User: The target is arsenate reductase.

Target sequence: MVVIHHNPDCGTSRNVLNIIKAAGYTPTVIEYLKEGWTKAQLLALFAATNLTPKTALRVSKSPAQELGLLSEDVTEETILEAMLEYPILVNRPIVCSEKGVKLCRPSETVLDLLEKWPEDEFYKEDGERVITTA

Starting nanobody: EVQVVESGGGLVQPGGSLRLSCAASGFPPTYSTAYMAWYRQAPGNQHERVAIIYFSGITKYPDSVKGRFTISRDNAKNTGYLQMNSLKSEDTAVYYCARRLTSRNTPESYEYWGQGTQVTVSS

In silico complex, binder last:
Amino acid sequence: MVVIHHNPDCGTSRNVLNIIKAAGYTPTVIEYLKEGWTKAQLLALFAATNLTPKTALRVSKSPAQELGLLSEDVTEETILEAMLEYPILVNRPIVCSEKGVKLCRPSETVLDLLEKWPEDEFYKEDGERVITTA
Amino acid sequence: EVQVVESGGGLVQPGGSLRLSCAASGFPPTYSTAYMAWYRQAPGNQHERVAIIYFSGITKYPDSVKGRFTISRDNAKNTGYLQMNSLKSEDTAVYYCARRLTSRNTPESYEYWGQGTQVTVSS
Repeated sequence: MVVIHHNPDCGTSRNVLNIIKAAGYTPTVIEYLKEGWTKAQLLALFAATNLTPKTALRVSKSPAQELGLLSEDVTEETILEAMLEYPILVNRPIVCSEKGVKLCRPSETVLDLLEKWPEDEFYKEDGERVITTA
Repeated sequence: EVQVVESGGGLVQPGGSLRLSCAASGFPPTYSTAYMAWYRQAPGNQHERVAIIYFSGITKYPDSVKGRFTISRDNAKNTGYLQMNSLKSEDTAVYYCARRLTSRNTPESYEYWGQGTQVTVSS
């Protein structure tokens, strides 16, 4: 069983989803920008990934700077609360499997979570080759 | 239609106090205030930011008003405030509220300004 917290507007997230499908899985796809996050959900994901709100924060193409979240004075609790209000602030994609939970950036790190891999070579949307042979 | 409306300006003696208000309405769905800022402009001068409050609660002030001005907000009323104490003649200006609205789901944001409210500090 594989779960992906997916942003369809993100190339990395799409690449990860495509690797999972090419490996023969039918993943559960959670579009977190539509569903939002709960506090319990984020705390569990951060514990399992060994991330903090600060290290999981999406800075590029997000409102993090305008919300004042990049200041040295901002607490982890404040960043977490902002993530609940602005789901876009959580970096993506976070993937769960029987083998663990990982923020899959770059995309090919998702292979560490899969028991079976795509055959031979896989190509990202930009043409970059991902080596998928164990 | 997003509207930002300042109020609370007026004539005050040096050493006096005023409290400005910034009411906002008409926010598009899924947008909220990322920060609110107060600017002022005296005739012949450029705009000067005198206070900002971010969603995070972080505030910043330039040295010219630090310790005398306090920005605050009441999220339930969708209203922000600028408490101005120990006012000086050089504080005379039109004061503008600016609000940055940002999307919860996209990187889009927009900045809206009110019409301004006059503050005059004179004997």

Expert: Every structure and binding effect described here is predicted by computation, not measured.

User: Numbering sequentially along each chain, what does S103G in the binder's CDR3 do in the first round?

Expert: Predicted binding is essentially unchanged, so the starting design remains the current lead. Serine and glycine both only graze target Y86. Binder N105 gains a hydrogen bond to the backbone of target L33, perhaps offsetting packing lost against target E66 and E85.

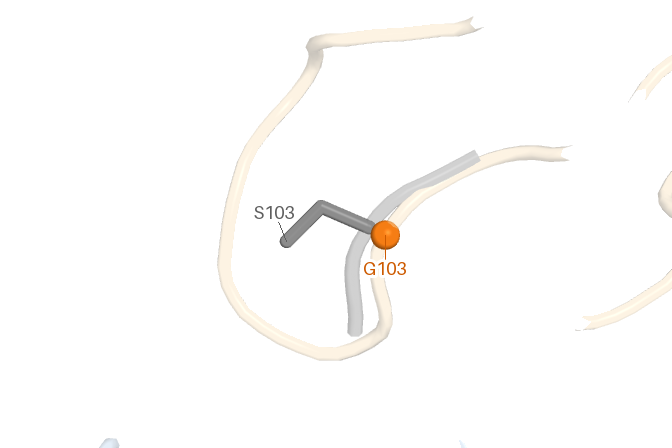
S103G is shown with the old side chain gray and the new residue orange; target residues, blue in close-ups, are too distant to appear. Only one of the repeated predictions is pictured each time, with dashes for its possible hydrogen bonds; a bond that most other predictions lack is treated as absent in the text.

User: What about R100N, also in CDR3?

Expert: The modelled interface improves, and this becomes the current lead. Arginine forms a salt bridge with target E66, whereas asparagine simply rests against it. Binder S109 also loses its hydrogen bond to E66. These losses do not explain the gain, though the shorter side chain may be easier to accommodate.

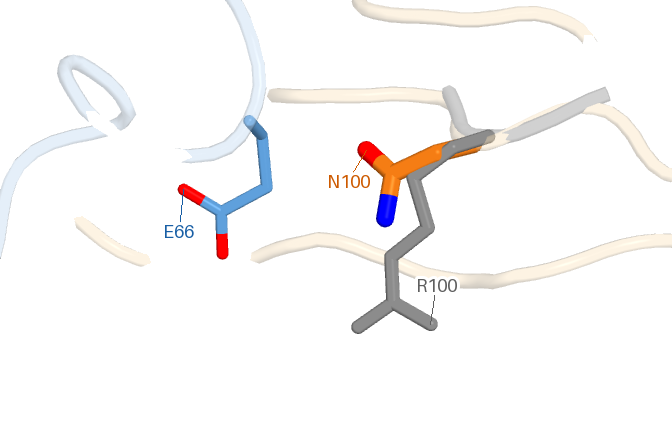
R100N is shown beside target E66.

User: How does Y35N in CDR1 fare?

Expert: Predicted binding is sharply reduced, so Y35 stays. The tyrosine lies against target E66, and losing its broad ring may remove support there. The variant cannot be placed reliably on the target, leaving its contacts unknown.

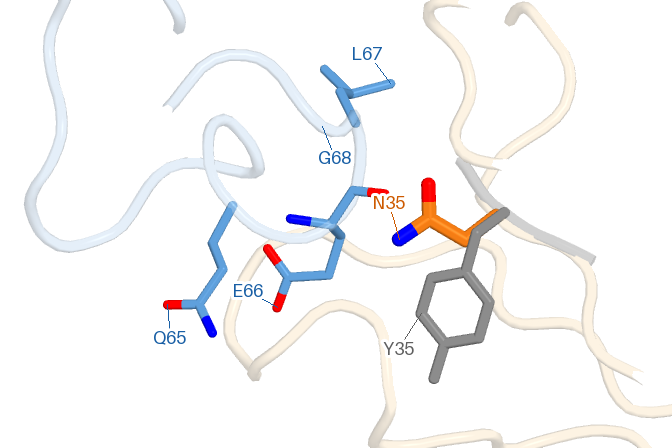
Y35N is overlaid on the earlier design's pose, with target Q65, E66, L67 and G68.

User: And R104P in CDR3?

Expert: It is computed to be strongly unfavorable and is dropped. Arginine packs against target E85 and Y86 and pairs its charge with E85. Proline cannot form that salt bridge and may distort the loop, but there is no dependable pose to confirm this.

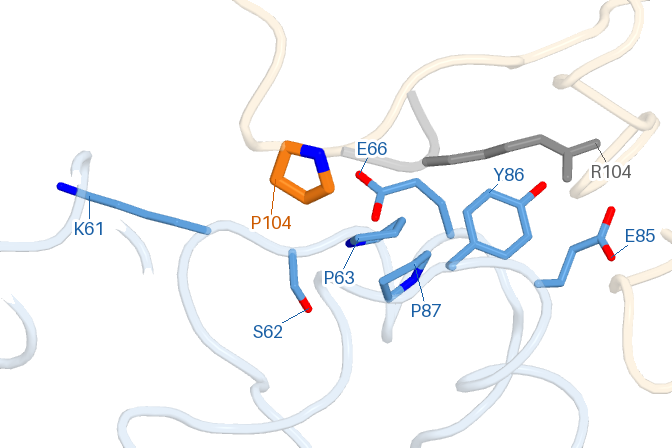
R104P is overlaid on the earlier design's pose, near target P63, E85, Y86 and P87.

User: What happens with T102V in the same loop?

Expert: This leaves predicted binding about unchanged, and the current lead keeps threonine. Valine replaces a hydroxyl with a methyl group, retaining contact with target P63 and Y86 and adding E66. Binder I58 also reaches target D73, without a clear net benefit.

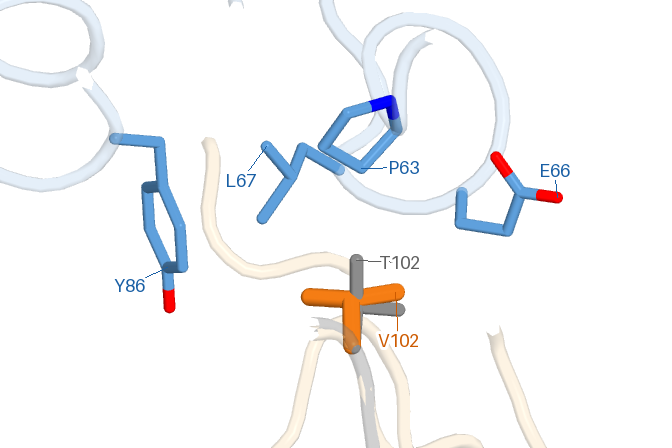
T102V is shown among target P63, E66, L67 and Y86.

User: What does S103V do?

Expert: The modelled interface deteriorates, so serine stays. It brushes target P63 and Y86, while valine makes no consistent contact. Binder N105 picks up target L33, but binder R104 loses its packing and salt bridge with target E85, and binder Y54 parts from target E66. The branched side chain may shift the loop.

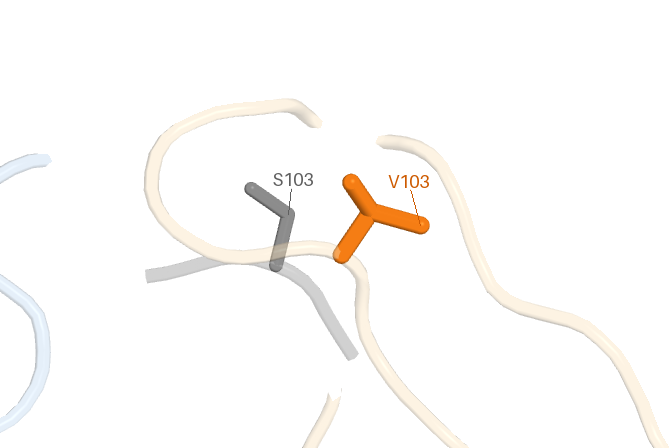
S103V is shown with no target residue near enough to draw.

User: How about F55W in CDR2?

Expert: Predicted binding is improved, making F55W/R100N the current lead. Phenylalanine sits against target L67, A82, E85 and Y86. Tryptophan keeps the packing with L67, A82 and Y86, extends to E81 and hydrogen-bonds to E85. Its larger ring and NH donor plausibly suit a hydrophobic patch edged with acidic residues.

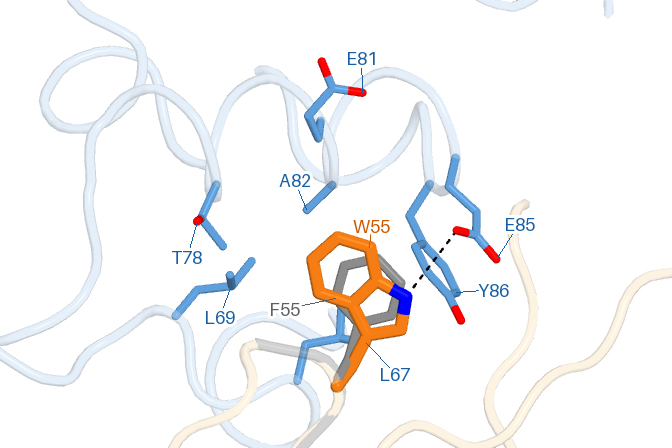
F55W is shown with target L67, E81, A82, E85 and Y86.

User: What comes of Y35L/R104K, spanning CDR1 and CDR3?

Expert: The pair is computed to be strongly unfavorable, and neither substitution is kept. Leucine still touches target E66, but binder N100 no longer does. Lysine retains packing against target E85 while losing arginine's salt bridge, its hydrogen bond to the E85 backbone and its contact with target Y86. The blame cannot be assigned to either substitution alone.

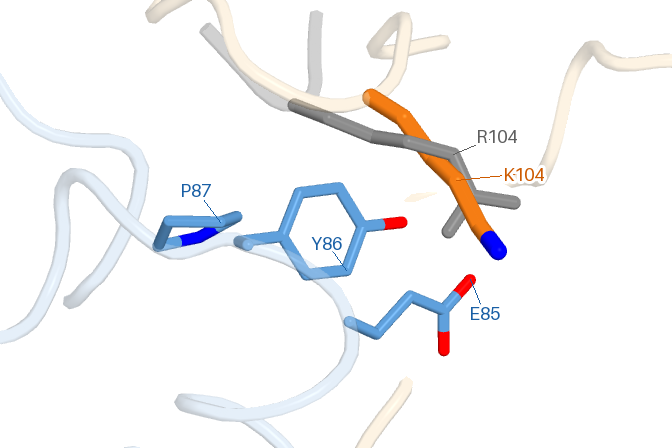
R104K is shown with target E85, Y86 and P87.

User: What does Y35N do now that the binder carries W55?

Expert: Predicted binding is again greatly reduced, and the current lead stands. Tyrosine's packing against target E66 is removed, and no trustworthy arrangement of the complex emerges.

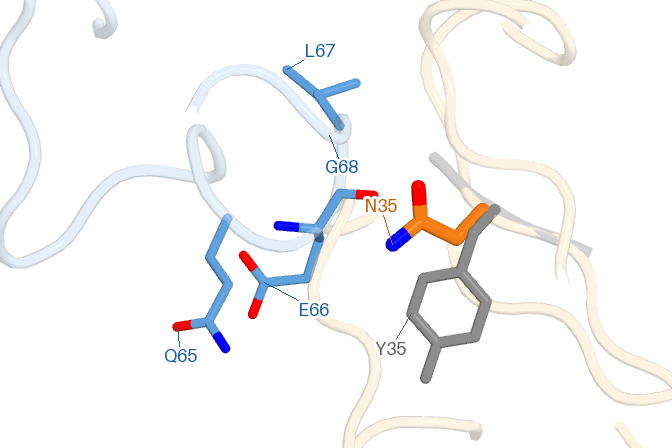
Y35N is superimposed on the earlier design's pose beside target Q65, E66, L67 and G68.

User: And I58P in CDR2?

Expert: The modelled interface deteriorates, so isoleucine is retained. It lies along target loop residues S71, D73 and V74, whereas proline only skims S71. Binder W55 also loses its hydrogen bond to target E85. Proline probably lacks the reach to cover this loop.

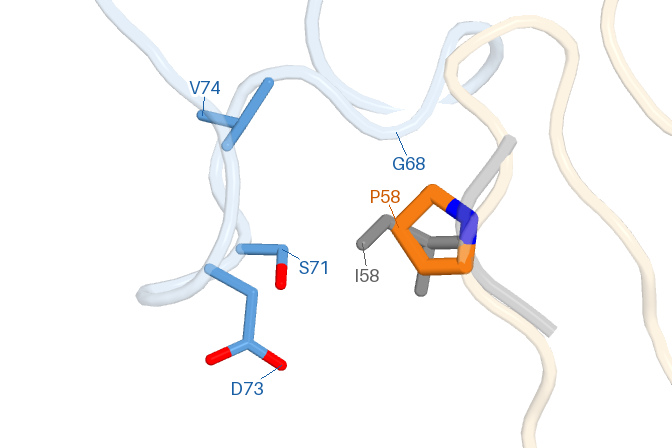
I58P is shown with target G68, S71, D73 and V74.

User: What is the result of Y35V/S56D, in CDR1 and CDR2?

Expert: Together they leave predicted binding severely reduced, and both are discarded. In the current lead, Y35 contacts target E66, while S56 hydrogen-bonds to the backbone of target L67 and G68. The variant has no reliable pose, and the two effects cannot be separated.

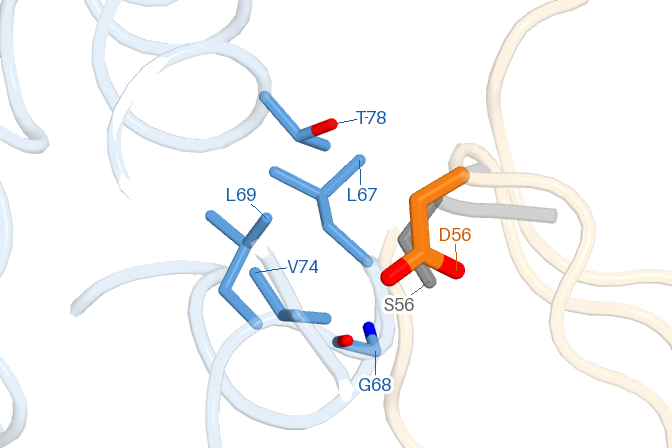
S56D is overlaid on the earlier design's pose, with target L67, G68, L69, V74 and T78.

User: How does A34V in CDR1 do?

Expert: The modelled interface deteriorates markedly, and alanine stays. Both residues contact target E66 and L67. With valine, however, binder W55 loses its contact with target E81 and its hydrogen bond to E85, and binder N100 leaves target E66. The extra bulk may push neighboring contacts apart.

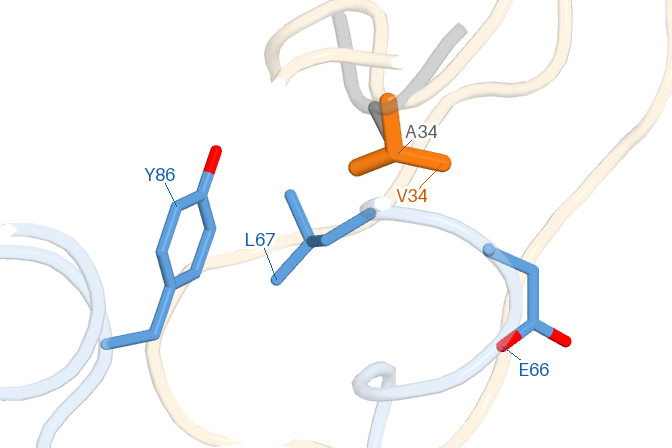
A34V is shown with target E66, L67 and Y86.

User: What about W55N in CDR2?

Expert: Predicted binding is reduced, so tryptophan remains. Asparagine touches only target L67, giving up E81, A82, E85 and Y86. Binder S56 also loses its hydrogen bonds to target L67 and G68, suggesting that a large ring helps seat its neighbor.

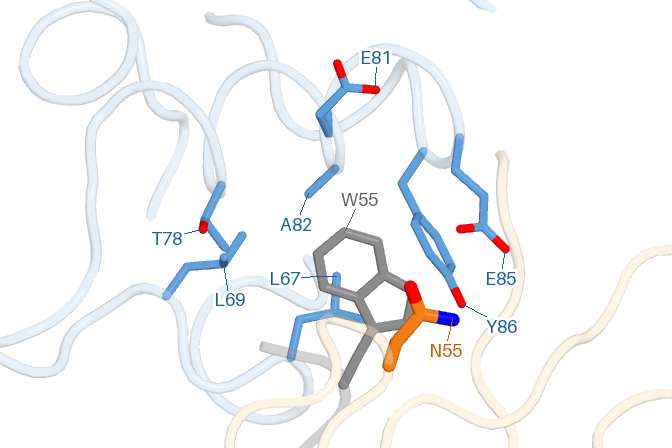
W55N is shown with target L67, E81, A82, E85 and Y86.

User: And T106S in CDR3?

Expert: Predicted binding is effectively unchanged, and the substitution is not carried forward. Either side chain makes only glancing contact with target I88, so threonine's methyl group appears to matter little.

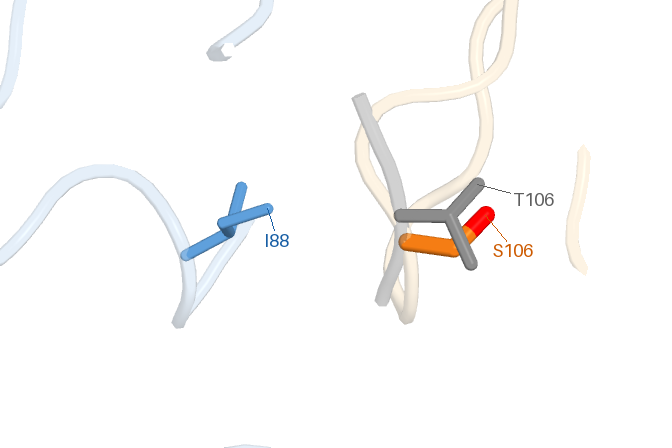
T106S is shown beside target I88.

User: What does the round with R104W give?

Expert: It leaves predicted binding roughly unchanged, and the current lead keeps arginine. Tryptophan gives up the interactions with target E85, keeps Y86 and adds L33, K34 and P87. Broader packing seems to compensate for the lost salt bridge, so a positive charge is not essential here.

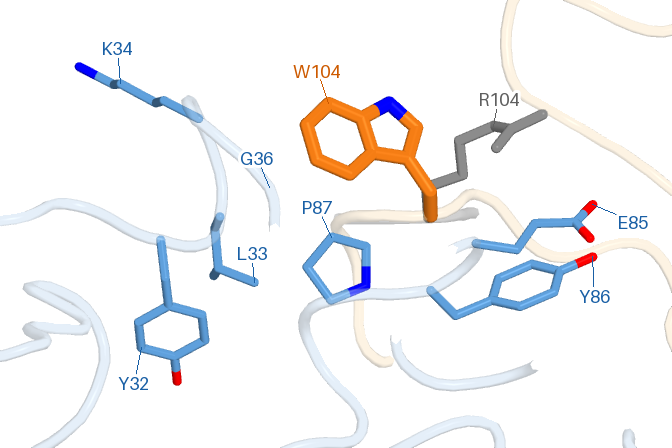
R104W is shown with target L33, K34, E85, Y86 and P87.

User: What does S56D do by itself?

Expert: It is computed to be unfavorable and is set aside. Serine's hydrogen bonds to the backbone of target L67 and G68 disappear, and aspartate merely grazes target T78. Binder W55 trades its hydrogen bond with target E85 for one to the L67 backbone. A carboxylate cannot donate hydrogen bonds as a hydroxyl does, which may explain the poor fit.

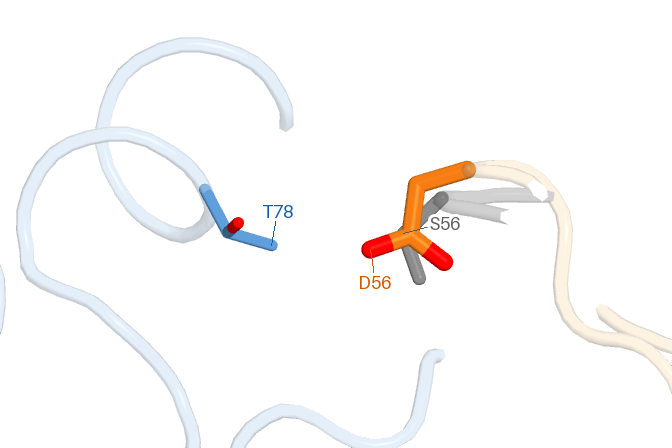
S56D is shown near target T78, with the old binder laid onto the new pose.

User: How does Y35N/T102V, in CDR1 and CDR3, fare?

Expert: The modelled interface improves, and both substitutions join the current lead. Where tyrosine packed against target E66, asparagine hydrogen-bonds to that residue's backbone. Valine keeps threonine's contacts with target P63 and Y86 and adds E66.

Alone, Y35N is computed to be strongly unfavorable on the same lead, and T102V is about neutral on an earlier one, so the benefit appears to depend on the combination. Valine may replace the packing that tyrosine supplied, allowing asparagine to make its hydrogen bond.

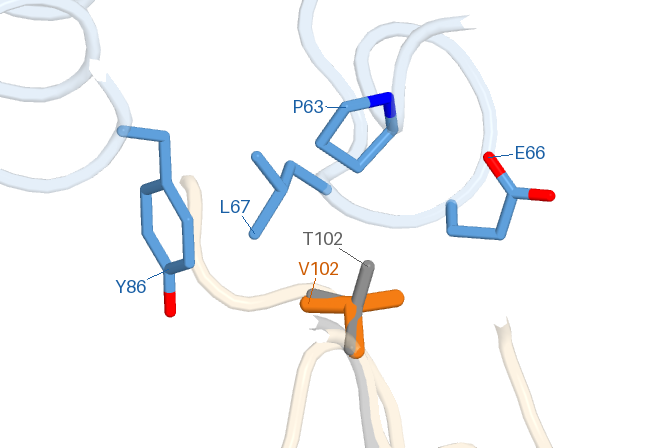
T102V is shown with target P63, E66, L67 and Y86.

User: What happens with A34K in CDR1?

Expert: Predicted binding is greatly reduced, so alanine is kept. Its methyl group fits against target E66 and L67, while the lysine variant yields no credible pose. As with valine, size is the likely problem, despite the nearby negative charge.

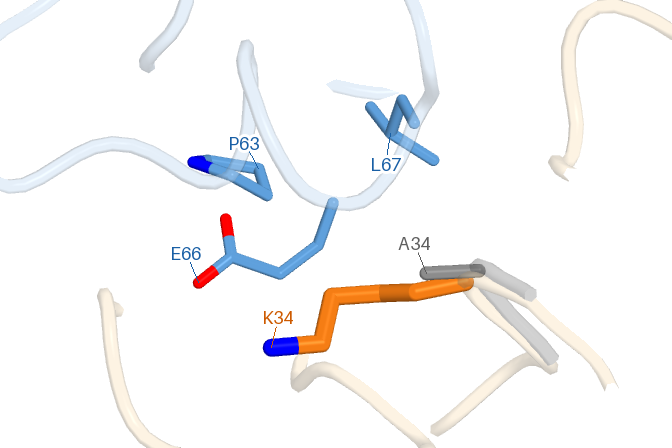
A34K is shown with target P63, E66 and L67.

User: Which design is best overall?

Expert: It is Y35N/F55W/R100N/T102V. Its predicted binding is greatly improved over the start, and its interface is modelled with confidence.

Final sequence: EVQVVESGGGLVQPGGSLRLSCAASGFPPTYSTANMAWYRQAPGNQHERVAIIYWSGITKYPDSVKGRFTISRDNAKNTGYLQMNSLKSEDTAVYYCARNLVSRNTPESYEYWGQGTQVTVSS

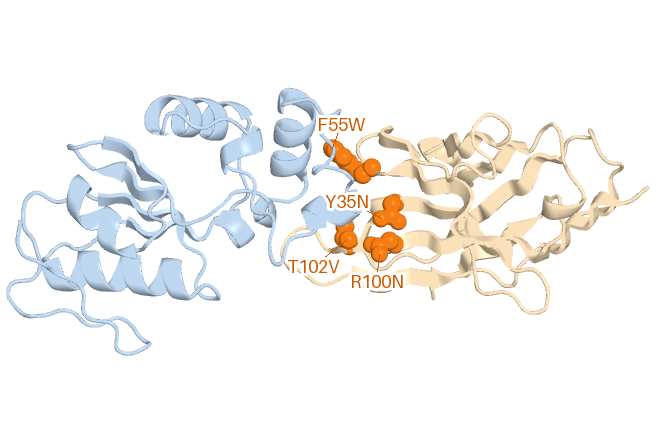
The final complex is shown with the target pale blue, the binder pale orange and side chains that differ from the start as orange spheres.

User: What does this target want from a binder?

Expert: The predictions favor close coverage of target E66, L67 and G68 and the neighboring surface at E81, A82, E85 and Y86. In the binder's CDR2, that means a large aromatic residue at 55, with tryptophan the best tried, a small hydrogen-bond donor like serine at 56, and a hydrophobic side chain like isoleucine at 58. Binder S32, Y54 and P107 also make contacts, but alternatives there are untested.

Around target E66, the predictions favor compact, neutral binder residues: alanine at 34, asparagine at 100, and asparagine at 35 when paired with valine at 102. Binder position 104 accepts arginine or tryptophan, both of which reach target Y86. That is the only contact R104 retains in the final design, so salt bridges appear dispensable.

The predictions argue against added bulk at binder position 34, asparagine at 55, aspartate at 56, valine at 103, proline at 58 or 104, and Y35N without T102V.